Nanobody substitutions at the interface with a Caldithrix DUF1902 protein

Target, a DUF1902 domain-containing protein from Caldithrix sp. RBG_13_44_9: MRTLDKIVFRGYAKKEEDIWVAICIDLNIAAQGNGVKEAMDTCSEMISEYIEFVCKQYPDQLGKYIPRPAPKEFIEEYNQMMKLIIGKEESKKIPSKLWSYESENLALCGA

Starting nanobody (VHH): QVQLVESGGGLVQPGRSLRLSCAASGYIFSYSLMAWYRQAPGKQRELVASIFTNGLTSYADSVKGRFTISRDNGKNTVYLQMNSLKPEDTAVYYCNVRYRDYWGQGTQVTVSS

Here is the predicted structure of the unmutated complex.
């Protein structure tokens, strides 16, 4: 069976009050943590669990559940951060961080 | 300060229904994977139901078709609708933020004739 070599799900992390939130915009999955790394790592674990669940329960319907995009306002926040990075806004520290989840197996659900 | 408060437990007859609620405060509820666990006397705590931030739900086989998890992000509340209750559903039910160590104190559900 031929599948994609690598699947990338896009996301970002931002600080809200005293916690960090990581949001995967391609799956609408989010996590929080006491720091940016914890939030991103937790979100990655949730993504892995979600993919495993969809693969087990809906193996013939993957396109219905993957992708499952976040609401427009989160996608717009991601795009705005991307524009700042591309526009080389290097004199100011970005209060947020871009991030992605990559599937390491040859197929989204394995093979 | 994170707080999870379960409610809605009680003593009911087999075949009846209960709805559990879990009110959350002190964290961003809409960014959380929420779950219900249960622990019967002498047994290990087991996962009953989960609801992802994107709304997809997952259930243990023993409750599938009888229990429904849902969330109201506006009220920071997660629910567990338990229908067709059986004596083996007797347990303390706990609300939990998955992948975080945030637990409520639990609410007792007893199903007995």
């Amino acid at each position: 069976m031929r599948t994609l070599d690598k699947i990338v799900f896009r996301g970002y992390a931002k600080k809200e009050e005293d916690i960090w939130v990581a949001i995967c915009i391609d799956l609408n999955i989010a996590a929080q943590g006491n720091g940016v790394k914890e939030a991103m790592d937790t979100c990655s674990e949730m993504i892995s669990e979600y993919i495993e669940f969809v693969c087990k329960q809906y193996p013939d319907q993957l396109g219905k559940y993957i992708p499952r995009p976040a609401p427009k306002e989160f996608i717009e926040e991601y795009n705005q951060m991307m524009k700042l990075i591309i526009g080389k806004e290097e004199s100011k520290k970005i209060p947020s961080k871009l991030w992605s989840y990559e599937s390491e197996n040859l197929a989204l659900c394995g093979a | 300060q994170v707080q999870l408060v379960e409610s809605g437990g009680g003593l009911v007859q087999p075949g009846r229904s209960l709805r559990l609620s879990c009110a959350a405060s002190g964290y961003i509820f809409s960014y959380s994977l929420m779950a219900w666990y249960r622990q019967a006397p002498g047994k290990q705590r087991e996962l009953v139901a989960s609801i992802f931030t994107n709304g997809l739900t997952s259930y243990a086989d023993s409750v599938k078709g009888r229990f429904t998890i849902s969330r109201d992000n506006g009220k920071n509340t997660v629910y567990l609708q338990m229908n067709s209750l059986k004596p083996e559903d007797t347990a303390v039910y706990y609300c939990n933020v998955r992948y975080r160590d945030y637990w409520g104190q639990g609410t007792q559900v007893t199903v007995s004739s």

The site combines the target's strand residues Asn28 to Gln32 with a helical face bearing Met46, Glu49, Tyr50 and Phe53. Numbering is sequential along each chain, rather than by an antibody scheme, and all substitutions are in the nanobody. The structures and outcomes below are computed predictions, plausible but untested by experiment. Each variant is compared with the parent sequence, the best design up to that point.

The first variant changes leucine 33 to lysine and leucine 56 to arginine. Leu33, in CDR1, touches target Met46, and Leu56, in CDR2, lies against target Tyr50, Phe53 and Tyr65. It ranks far worse, with no reliable binding pose. Charged side chains probably suit these largely nonpolar surfaces poorly.

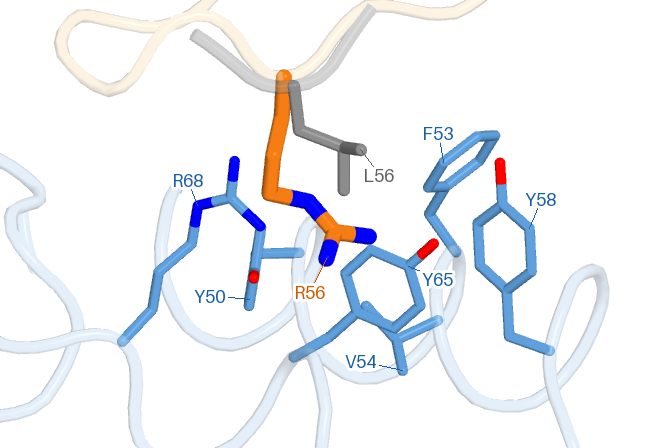
Leucine 56 to arginine, overlaid on the parent pose near target Tyr50, Phe53 and Tyr65, with the old side chain gray, the new one orange and target residues blue. These views use one predicted model apiece and draw its polar contacts as dashes; the discussion ignores those that don't recur across predictions.

The next combines serine 32 to arginine, phenylalanine 52 to threonine and threonine 57 to isoleucine. Phe52 rests against target Glu49 and Tyr50, while Ser32 and Thr57 only graze target Gln32 and Phe53, respectively. The predicted loss is large, and the complex becomes uncertain. Removing the ring or crowding position 32 could each be responsible.

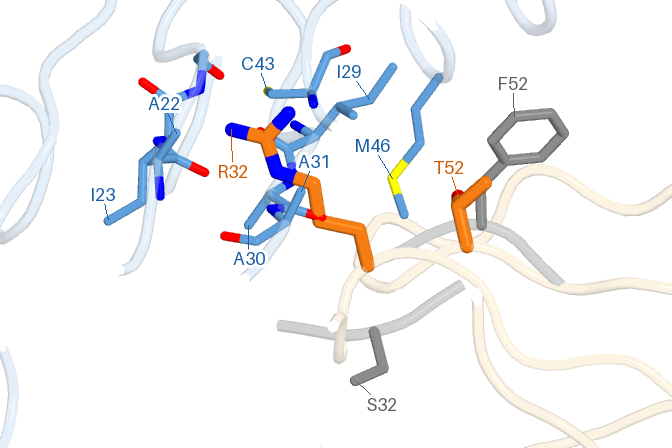
Phenylalanine 52 to threonine and serine 32 to arginine, overlaid on the parent pose near target Ile29, Ala30 and Met46.

Asparagine 54 to aspartate is paired with arginine 100 to leucine. Asn54 hydrogen-bonds to the backbone of target Leu27 and Asn28 and contacts target Tyr50 and Arg68; Arg100, in CDR3, bonds to the target's Gln32 backbone. This variant scores far below the parent sequence and has no dependable pose. Aspartate lacks asparagine's side-chain hydrogen-bond donor, which may matter beside backbone carbonyls.

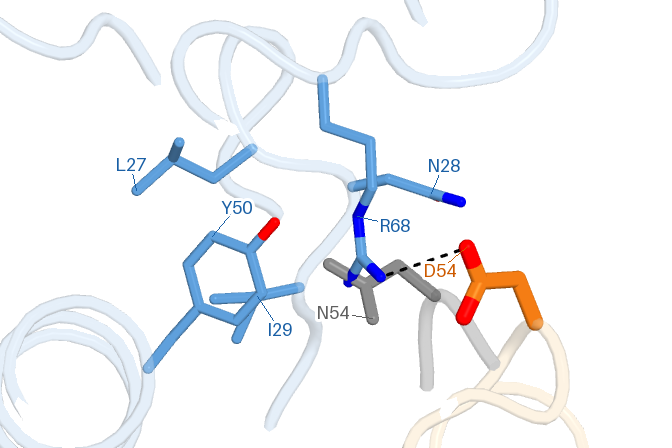
Asparagine 54 to aspartate, near target Leu27, Asn28 and Arg68.

Phenylalanine 52 to tyrosine comes with serine 58 to asparagine. The old residues touch target Glu49 and Tyr50, and target Phe53, respectively. The modelled interface improves, and this becomes the parent sequence. Tyr52 keeps a ring against target Tyr50, reaches target Ile29 and hydrogen-bonds to target Glu49, while Asn58 maintains the contact with target Phe53. Either substitution could supply the gain.

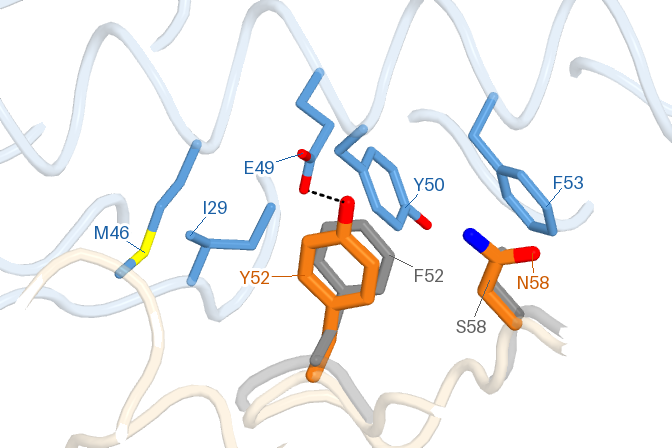
Phenylalanine 52 to tyrosine and serine 58 to asparagine, with target Ile29, Glu49, Tyr50 and Phe53.

Another variant makes isoleucine 28 to asparagine, serine 32 to threonine and asparagine 58 to phenylalanine. Ile28 contacts target Gln32 and bonds to it through its own backbone, Ser32 brushes the same residue, and Asn58 touches target Phe53. It ranks worse. Phe58 spreads across target Tyr50, Phe53, Val54, Gln57 and Tyr58, but Asn28 loses the backbone bond and Thr32 remains marginal. The looser CDR1 may outweigh the added packing.

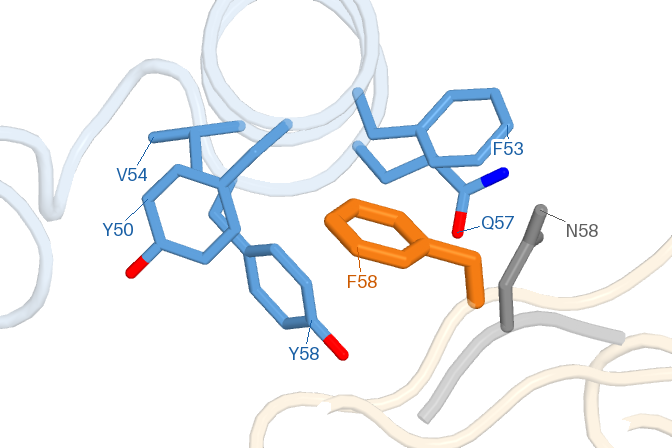
Asparagine 58 to phenylalanine, among target Tyr50, Phe53, Val54, Gln57 and Tyr58.

Leucine 33 to serine, at the contact with target Met46, accompanies two reversions: tyrosine 52 to phenylalanine, beside target Ile29, Glu49 and Tyr50, and asparagine 58 to serine, beside target Phe53. The set is predicted to be neutral and is not kept. Ser33 still reaches target Met46, and although position 52 loses its hydrogen bond, nanobody Tyr31 gains one to target Glu16. Position 33 apparently tolerates a small polar residue.

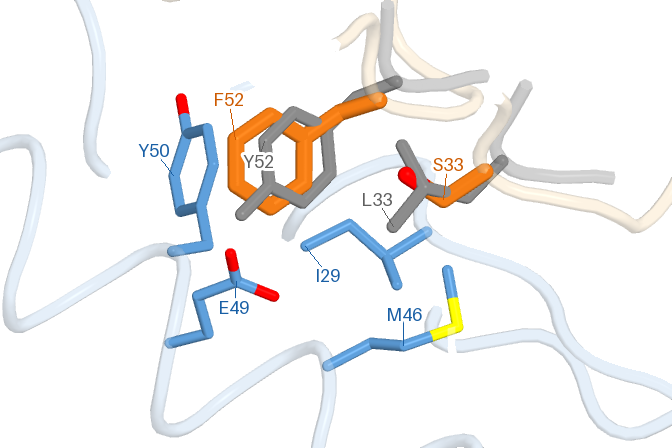
Tyrosine 52 to phenylalanine and leucine 33 to serine, with target Met46, Glu49 and Tyr50.

Isoleucine 28 to leucine and threonine 53 to aspartate alter residues that hydrogen-bond to target Gln32 and to the target's Asn28 and Ala30 backbone, respectively. The modelled interface deteriorates sharply, leaving no credible pose. A carboxylate pressed against the strand is a plausible cause, though Leu28 may contribute.

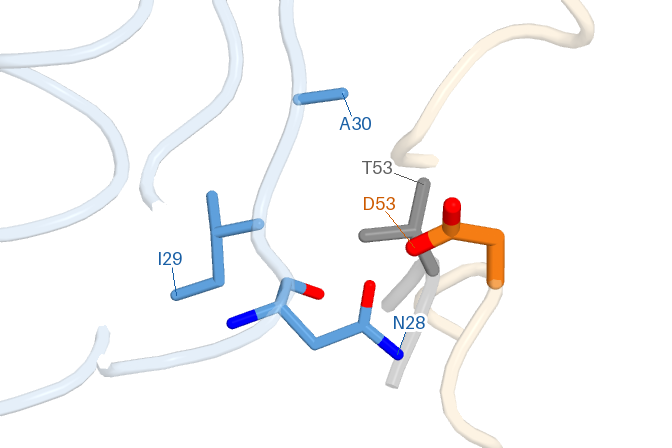
Threonine 53 to aspartate, overlaid on the parent pose near target Asn28, Ile29 and Ala30.

Serine 32 to glycine, methionine 34 to valine and tyrosine 52 to phenylalanine follow together. Ser32 skims target Gln32, Met34 has no steady target contact, and Tyr52 meets target Ile29, Glu49 and Tyr50. This variant ranks better, and all three carry forward. Phe52 contacts target Glu49, Tyr50 and Phe53, Gly32 lightly meets target Ala30 and Met46, and Val34 stays out of contact. Nanobody Tyr31 gains a backbone-to-backbone bond with target Gln32, so glycine may let CDR1 settle against the strand. The tyrosine hydroxyl at 52 appears dispensable.

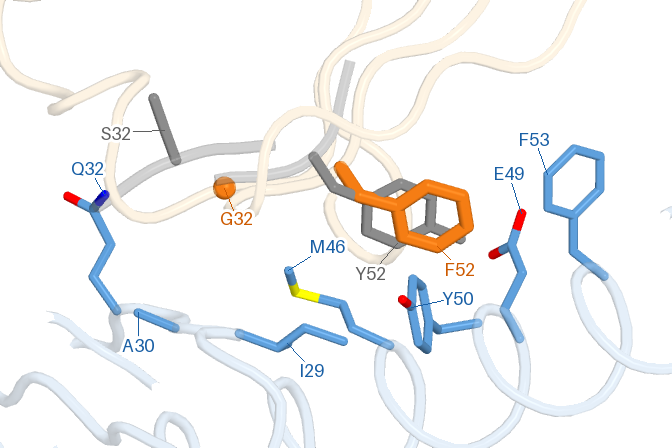
Tyrosine 52 to phenylalanine and serine 32 to glycine, with target Ala30, Gln32, Glu49, Tyr50 and Phe53.

Leucine 33 to glutamine is combined with threonine 53 to glycine. Leu33 touches target Met46; Thr53 sits against target Ile29 and Ala30, bonding to the latter's backbone. A large predicted loss results. Gln33 only brushes target Met46 and Glu49, and Gly53 retains just a faint contact with target Asn28. Losing threonine's grip on the strand probably contributes.

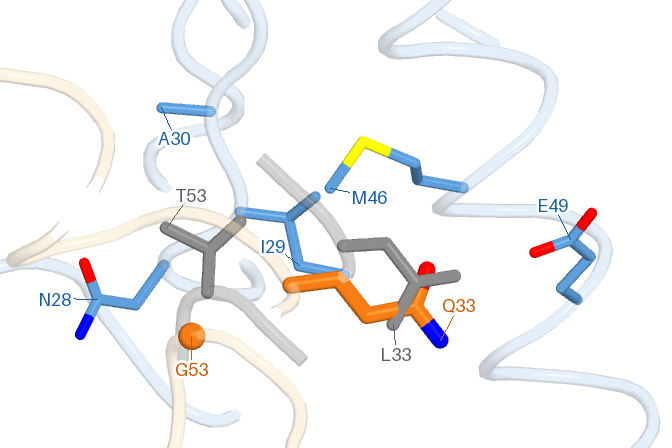
Threonine 53 to glycine and leucine 33 to glutamine, with target Asn28, Ala30, Met46 and Glu49.

Phenylalanine 52 to leucine and leucine 56 to lysine replace residues that both touch target Tyr50 and Phe53. The pair is predicted to be strongly deleterious, and no consistent pose emerges. The target's aromatic patch loses a partner ring and faces a new charge, either of which could disrupt it.

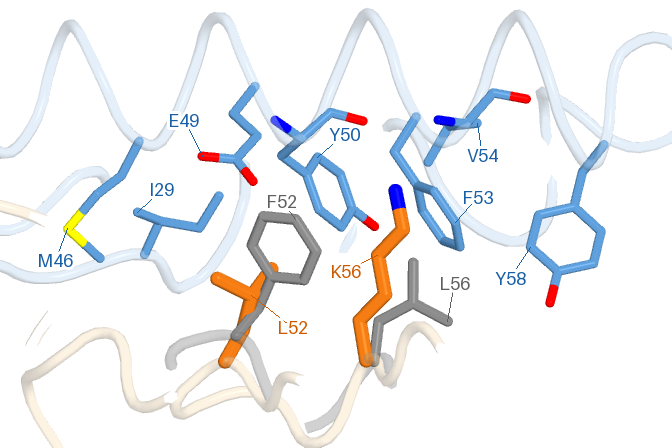
Leucine 56 to lysine and phenylalanine 52 to leucine, overlaid on the parent pose near target Tyr50 and Phe53.

Leucine 33 to glutamine returns with phenylalanine 52 to lysine, changing the contacts with target Met46 and with target Glu49, Tyr50 and Phe53. The variant scores far below the parent sequence and cannot be placed reliably. Lysine could in principle pair with target Glu49, but probably cannot replace the ring's flat packing surface.

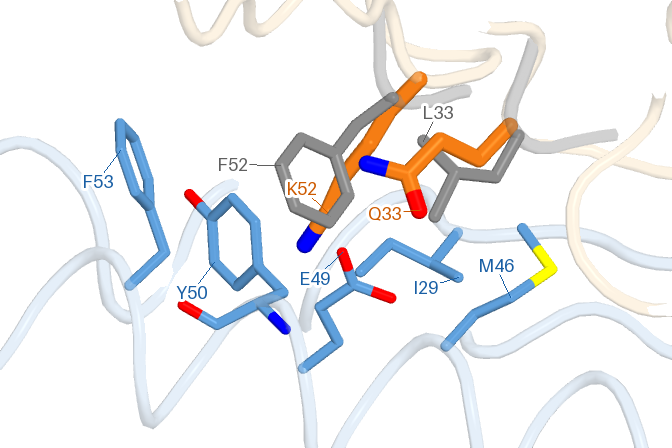
Phenylalanine 52 to lysine and leucine 33 to glutamine, overlaid on the parent pose near target Met46, Glu49 and Tyr50.

Phenylalanine 29 to leucine is tested with arginine 100 to threonine. Phe29 makes no steady target contact, whereas Arg100 now forms a salt bridge with target Glu38 and a hydrogen bond with target Thr42. The result is a predicted gain, and both substitutions join the parent sequence. Leu29 stays off the target and Thr100 merely grazes target Thr42, so their contacts do not explain the outcome. Nanobody Gly32 does gain a backbone-to-backbone bond with target Ala30, possibly reflecting a better-seated CDR1.

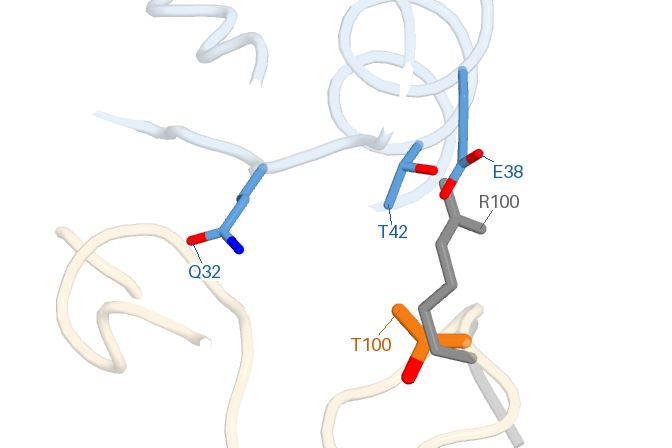
Arginine 100 to threonine, near target Gln32, Glu38 and Thr42.

Tyrosine 27 to isoleucine accompanies phenylalanine 52 to leucine. Tyr27 lies against target Gln32 and bonds to its backbone; Phe52 touches target Ile29, Glu49 and Tyr50. This ranks far worse, without a trustworthy pose. Both positions remain hydrophobic, which suggests that ring shape or Tyr27's hydrogen bond matters beyond hydrophobicity.

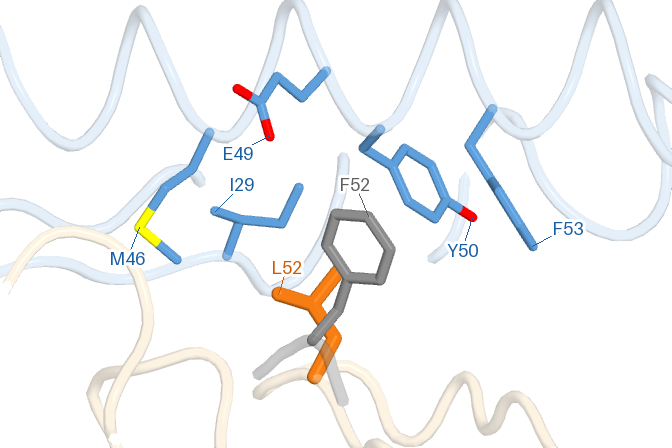
Phenylalanine 52 to leucine, near target Ile29, Glu49 and Tyr50.

Tyrosine 27 to asparagine, leucine 33 to methionine and tyrosine 99 to leucine form the next set. Tyr27 holds target Gln32, Leu33 touches target Met46 and Glu49, and Tyr99 lies along target Glu45, Met46 and Glu49, hydrogen-bonding to the last. The modelled interface deteriorates greatly. Asn27 loses steady contact, and Met33 and Leu99 reach target Met46 but no longer Glu49. Backbone bonds from nanobody Gly26 and Gly32 also vanish, suggesting a weaker hold on both strand and helix.

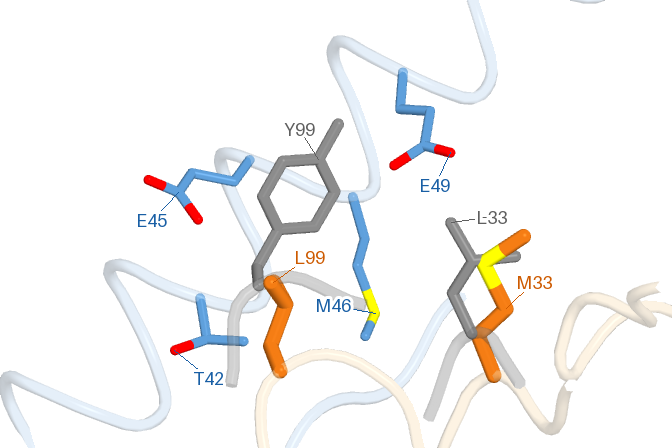
Tyrosine 99 to leucine and leucine 33 to methionine, with target Thr42, Glu45, Met46 and Glu49.

Phenylalanine 52 to alanine and tyrosine 99 to leucine replace the rings flanking target Glu49. The predicted loss is severe, with no well-defined complex. Since the previous variant retains a pose with Leu99, the gap left by Ala52 probably adds to the damage.

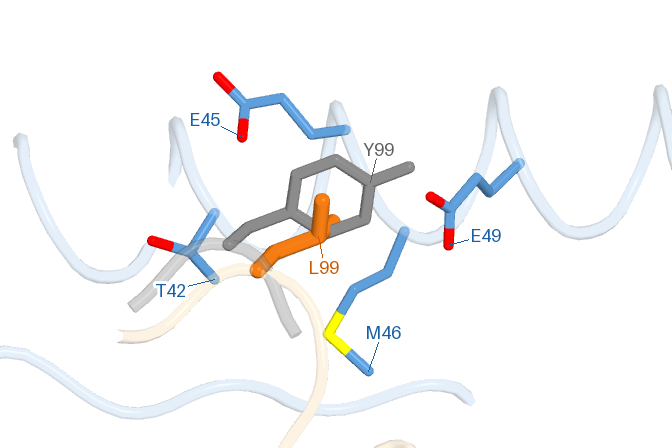
Tyrosine 99 to leucine, near target Glu45, Met46 and Glu49.

Asparagine 54 to leucine is paired with tyrosine 99 to threonine. Asn54 hydrogen-bonds with target Leu27, Asn28, Tyr50 and Arg68, and Tyr99 with target Glu49. The variant scores far below the parent sequence, and its placement is unresolved. Leucine approximates asparagine's size but cannot make side-chain hydrogen bonds, a likely liability here.

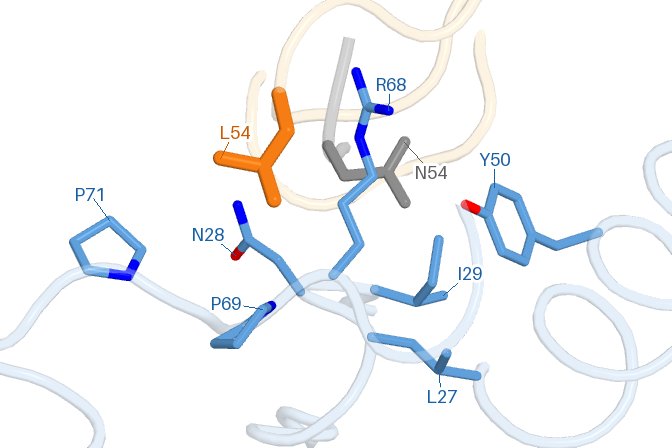
Asparagine 54 to leucine, overlaid on the parent pose near target Leu27, Asn28, Tyr50 and Arg68.

Leucine 33 to asparagine and tyrosine 99 to threonine change residues that both contact target Met46 and Glu49. Together they are predicted to be deleterious. Asn33 keeps the contact with target Met46 and hydrogen-bonds to target Glu49, but Thr99 reaches only target Glu45, and several CDR1 bonds to the target disappear. The new bond apparently cannot offset these losses. A pose survives with Thr99, further implicating Leu54 in the previous variant.

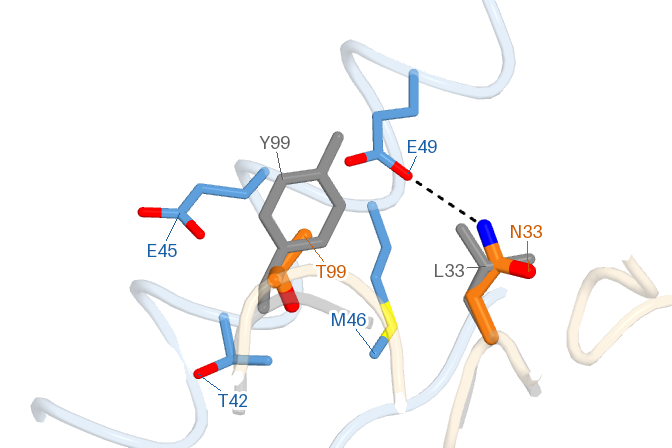
Tyrosine 99 to threonine and leucine 33 to asparagine, with target Glu45, Met46 and Glu49.

Tyrosine 27 to aspartate, tyrosine 31 to phenylalanine and threonine 53 to lysine all lie along the target strand. Tyr27 and Tyr31 bond to target Gln32, Tyr31 also touches target Val21 and Ala30, and Thr53 bonds to the target's Ala30 backbone. The variant ranks far worse and yields no convincing pose. The new charges seem likelier causes than the conservative Phe31, though none is tested alone.

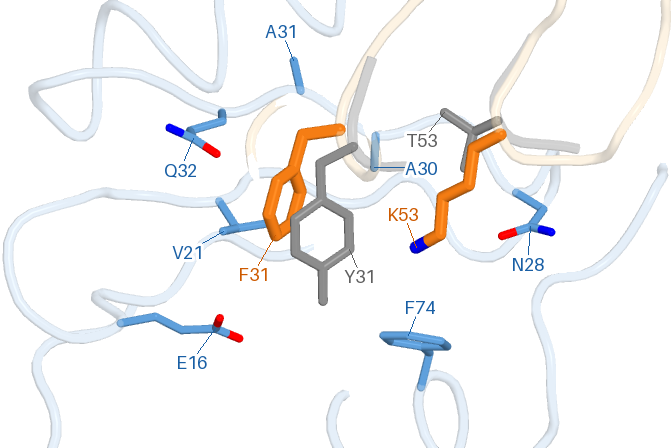
Tyrosine 31 to phenylalanine and threonine 53 to lysine, overlaid on the parent pose near target Val21, Asn28, Ala30 and Gln32.

Threonine 53 to glycine is combined with threonine 100 to glycine. Thr53 contacts target Asn28, Ile29 and Ala30, while Thr100 only brushes target Thr42. The modelled interface deteriorates substantially. Gly53 just grazes target Asn28, Gly100 has no steady contact, and nanobody Tyr27 and Gly32 lose their bonds to the strand. As in the earlier Gly53 variant, the missing threonine side chain is a likely cause.

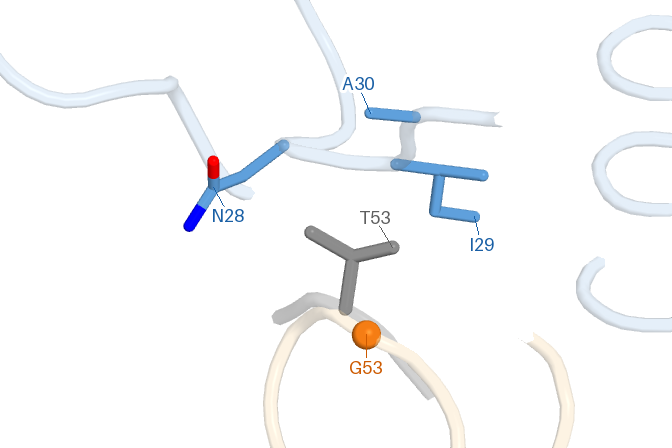
Threonine 53 to glycine, beside target Asn28, Ile29 and Ala30.

The best design overall carries phenylalanine 29 to leucine, serine 32 to glycine, methionine 34 to valine, serine 58 to asparagine and arginine 100 to threonine. It ranks far better than the starting nanobody, with a confidently predicted interface.

Final sequence: QVQLVESGGGLVQPGRSLRLSCAASGYILSYGLVAWYRQAPGKQRELVASIFTNGLTNYADSVKGRFTISRDNGKNTVYLQMNSLKPEDTAVYYCNVRYTDYWGQGTQVTVSS

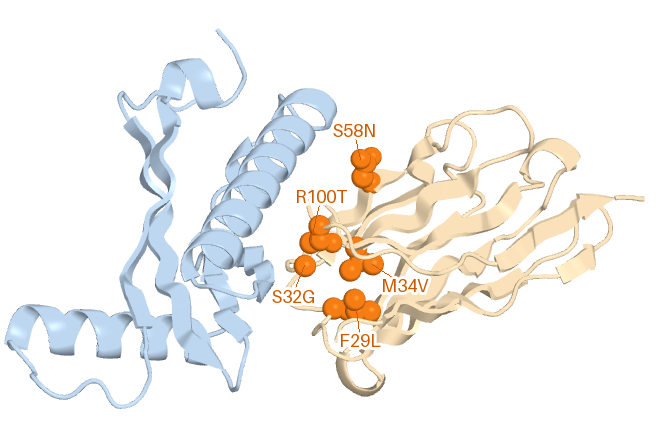
The final complex, with the target pale blue, the nanobody pale orange and side chains that differ from the start as orange spheres.

The predictions favor a nanobody that hydrogen-bonds along the target's Leu27 to Gln32 stretch. CDR1 does this through Tyr27 and the backbones of Gly26, Ile28, Tyr31 and Gly32, while CDR2 supplies the compact, uncharged polar side chains of Thr53 and Asn54. On the helical face, the predictions favor an aromatic ring at nanobody position 52 against target Tyr50, a hydrophobic Leu56 among the target's aromatic residues, and Tyr99 and Arg98 engaging target Glu49, although Arg98 is never varied. Nanobody position 33 accommodates leucine or serine beside target Met46, and position 100 does not appear to need a salt bridge.

The changes the predictions disfavor are new charges at nanobody positions 33, 52, 53, 54 and 56, loss of the rings at 27, 52 or 99, and removal of the hydrogen-bonding side chains at 53 and 54. Because every variant combines substitutions, these preferences are inferred from recurring patterns.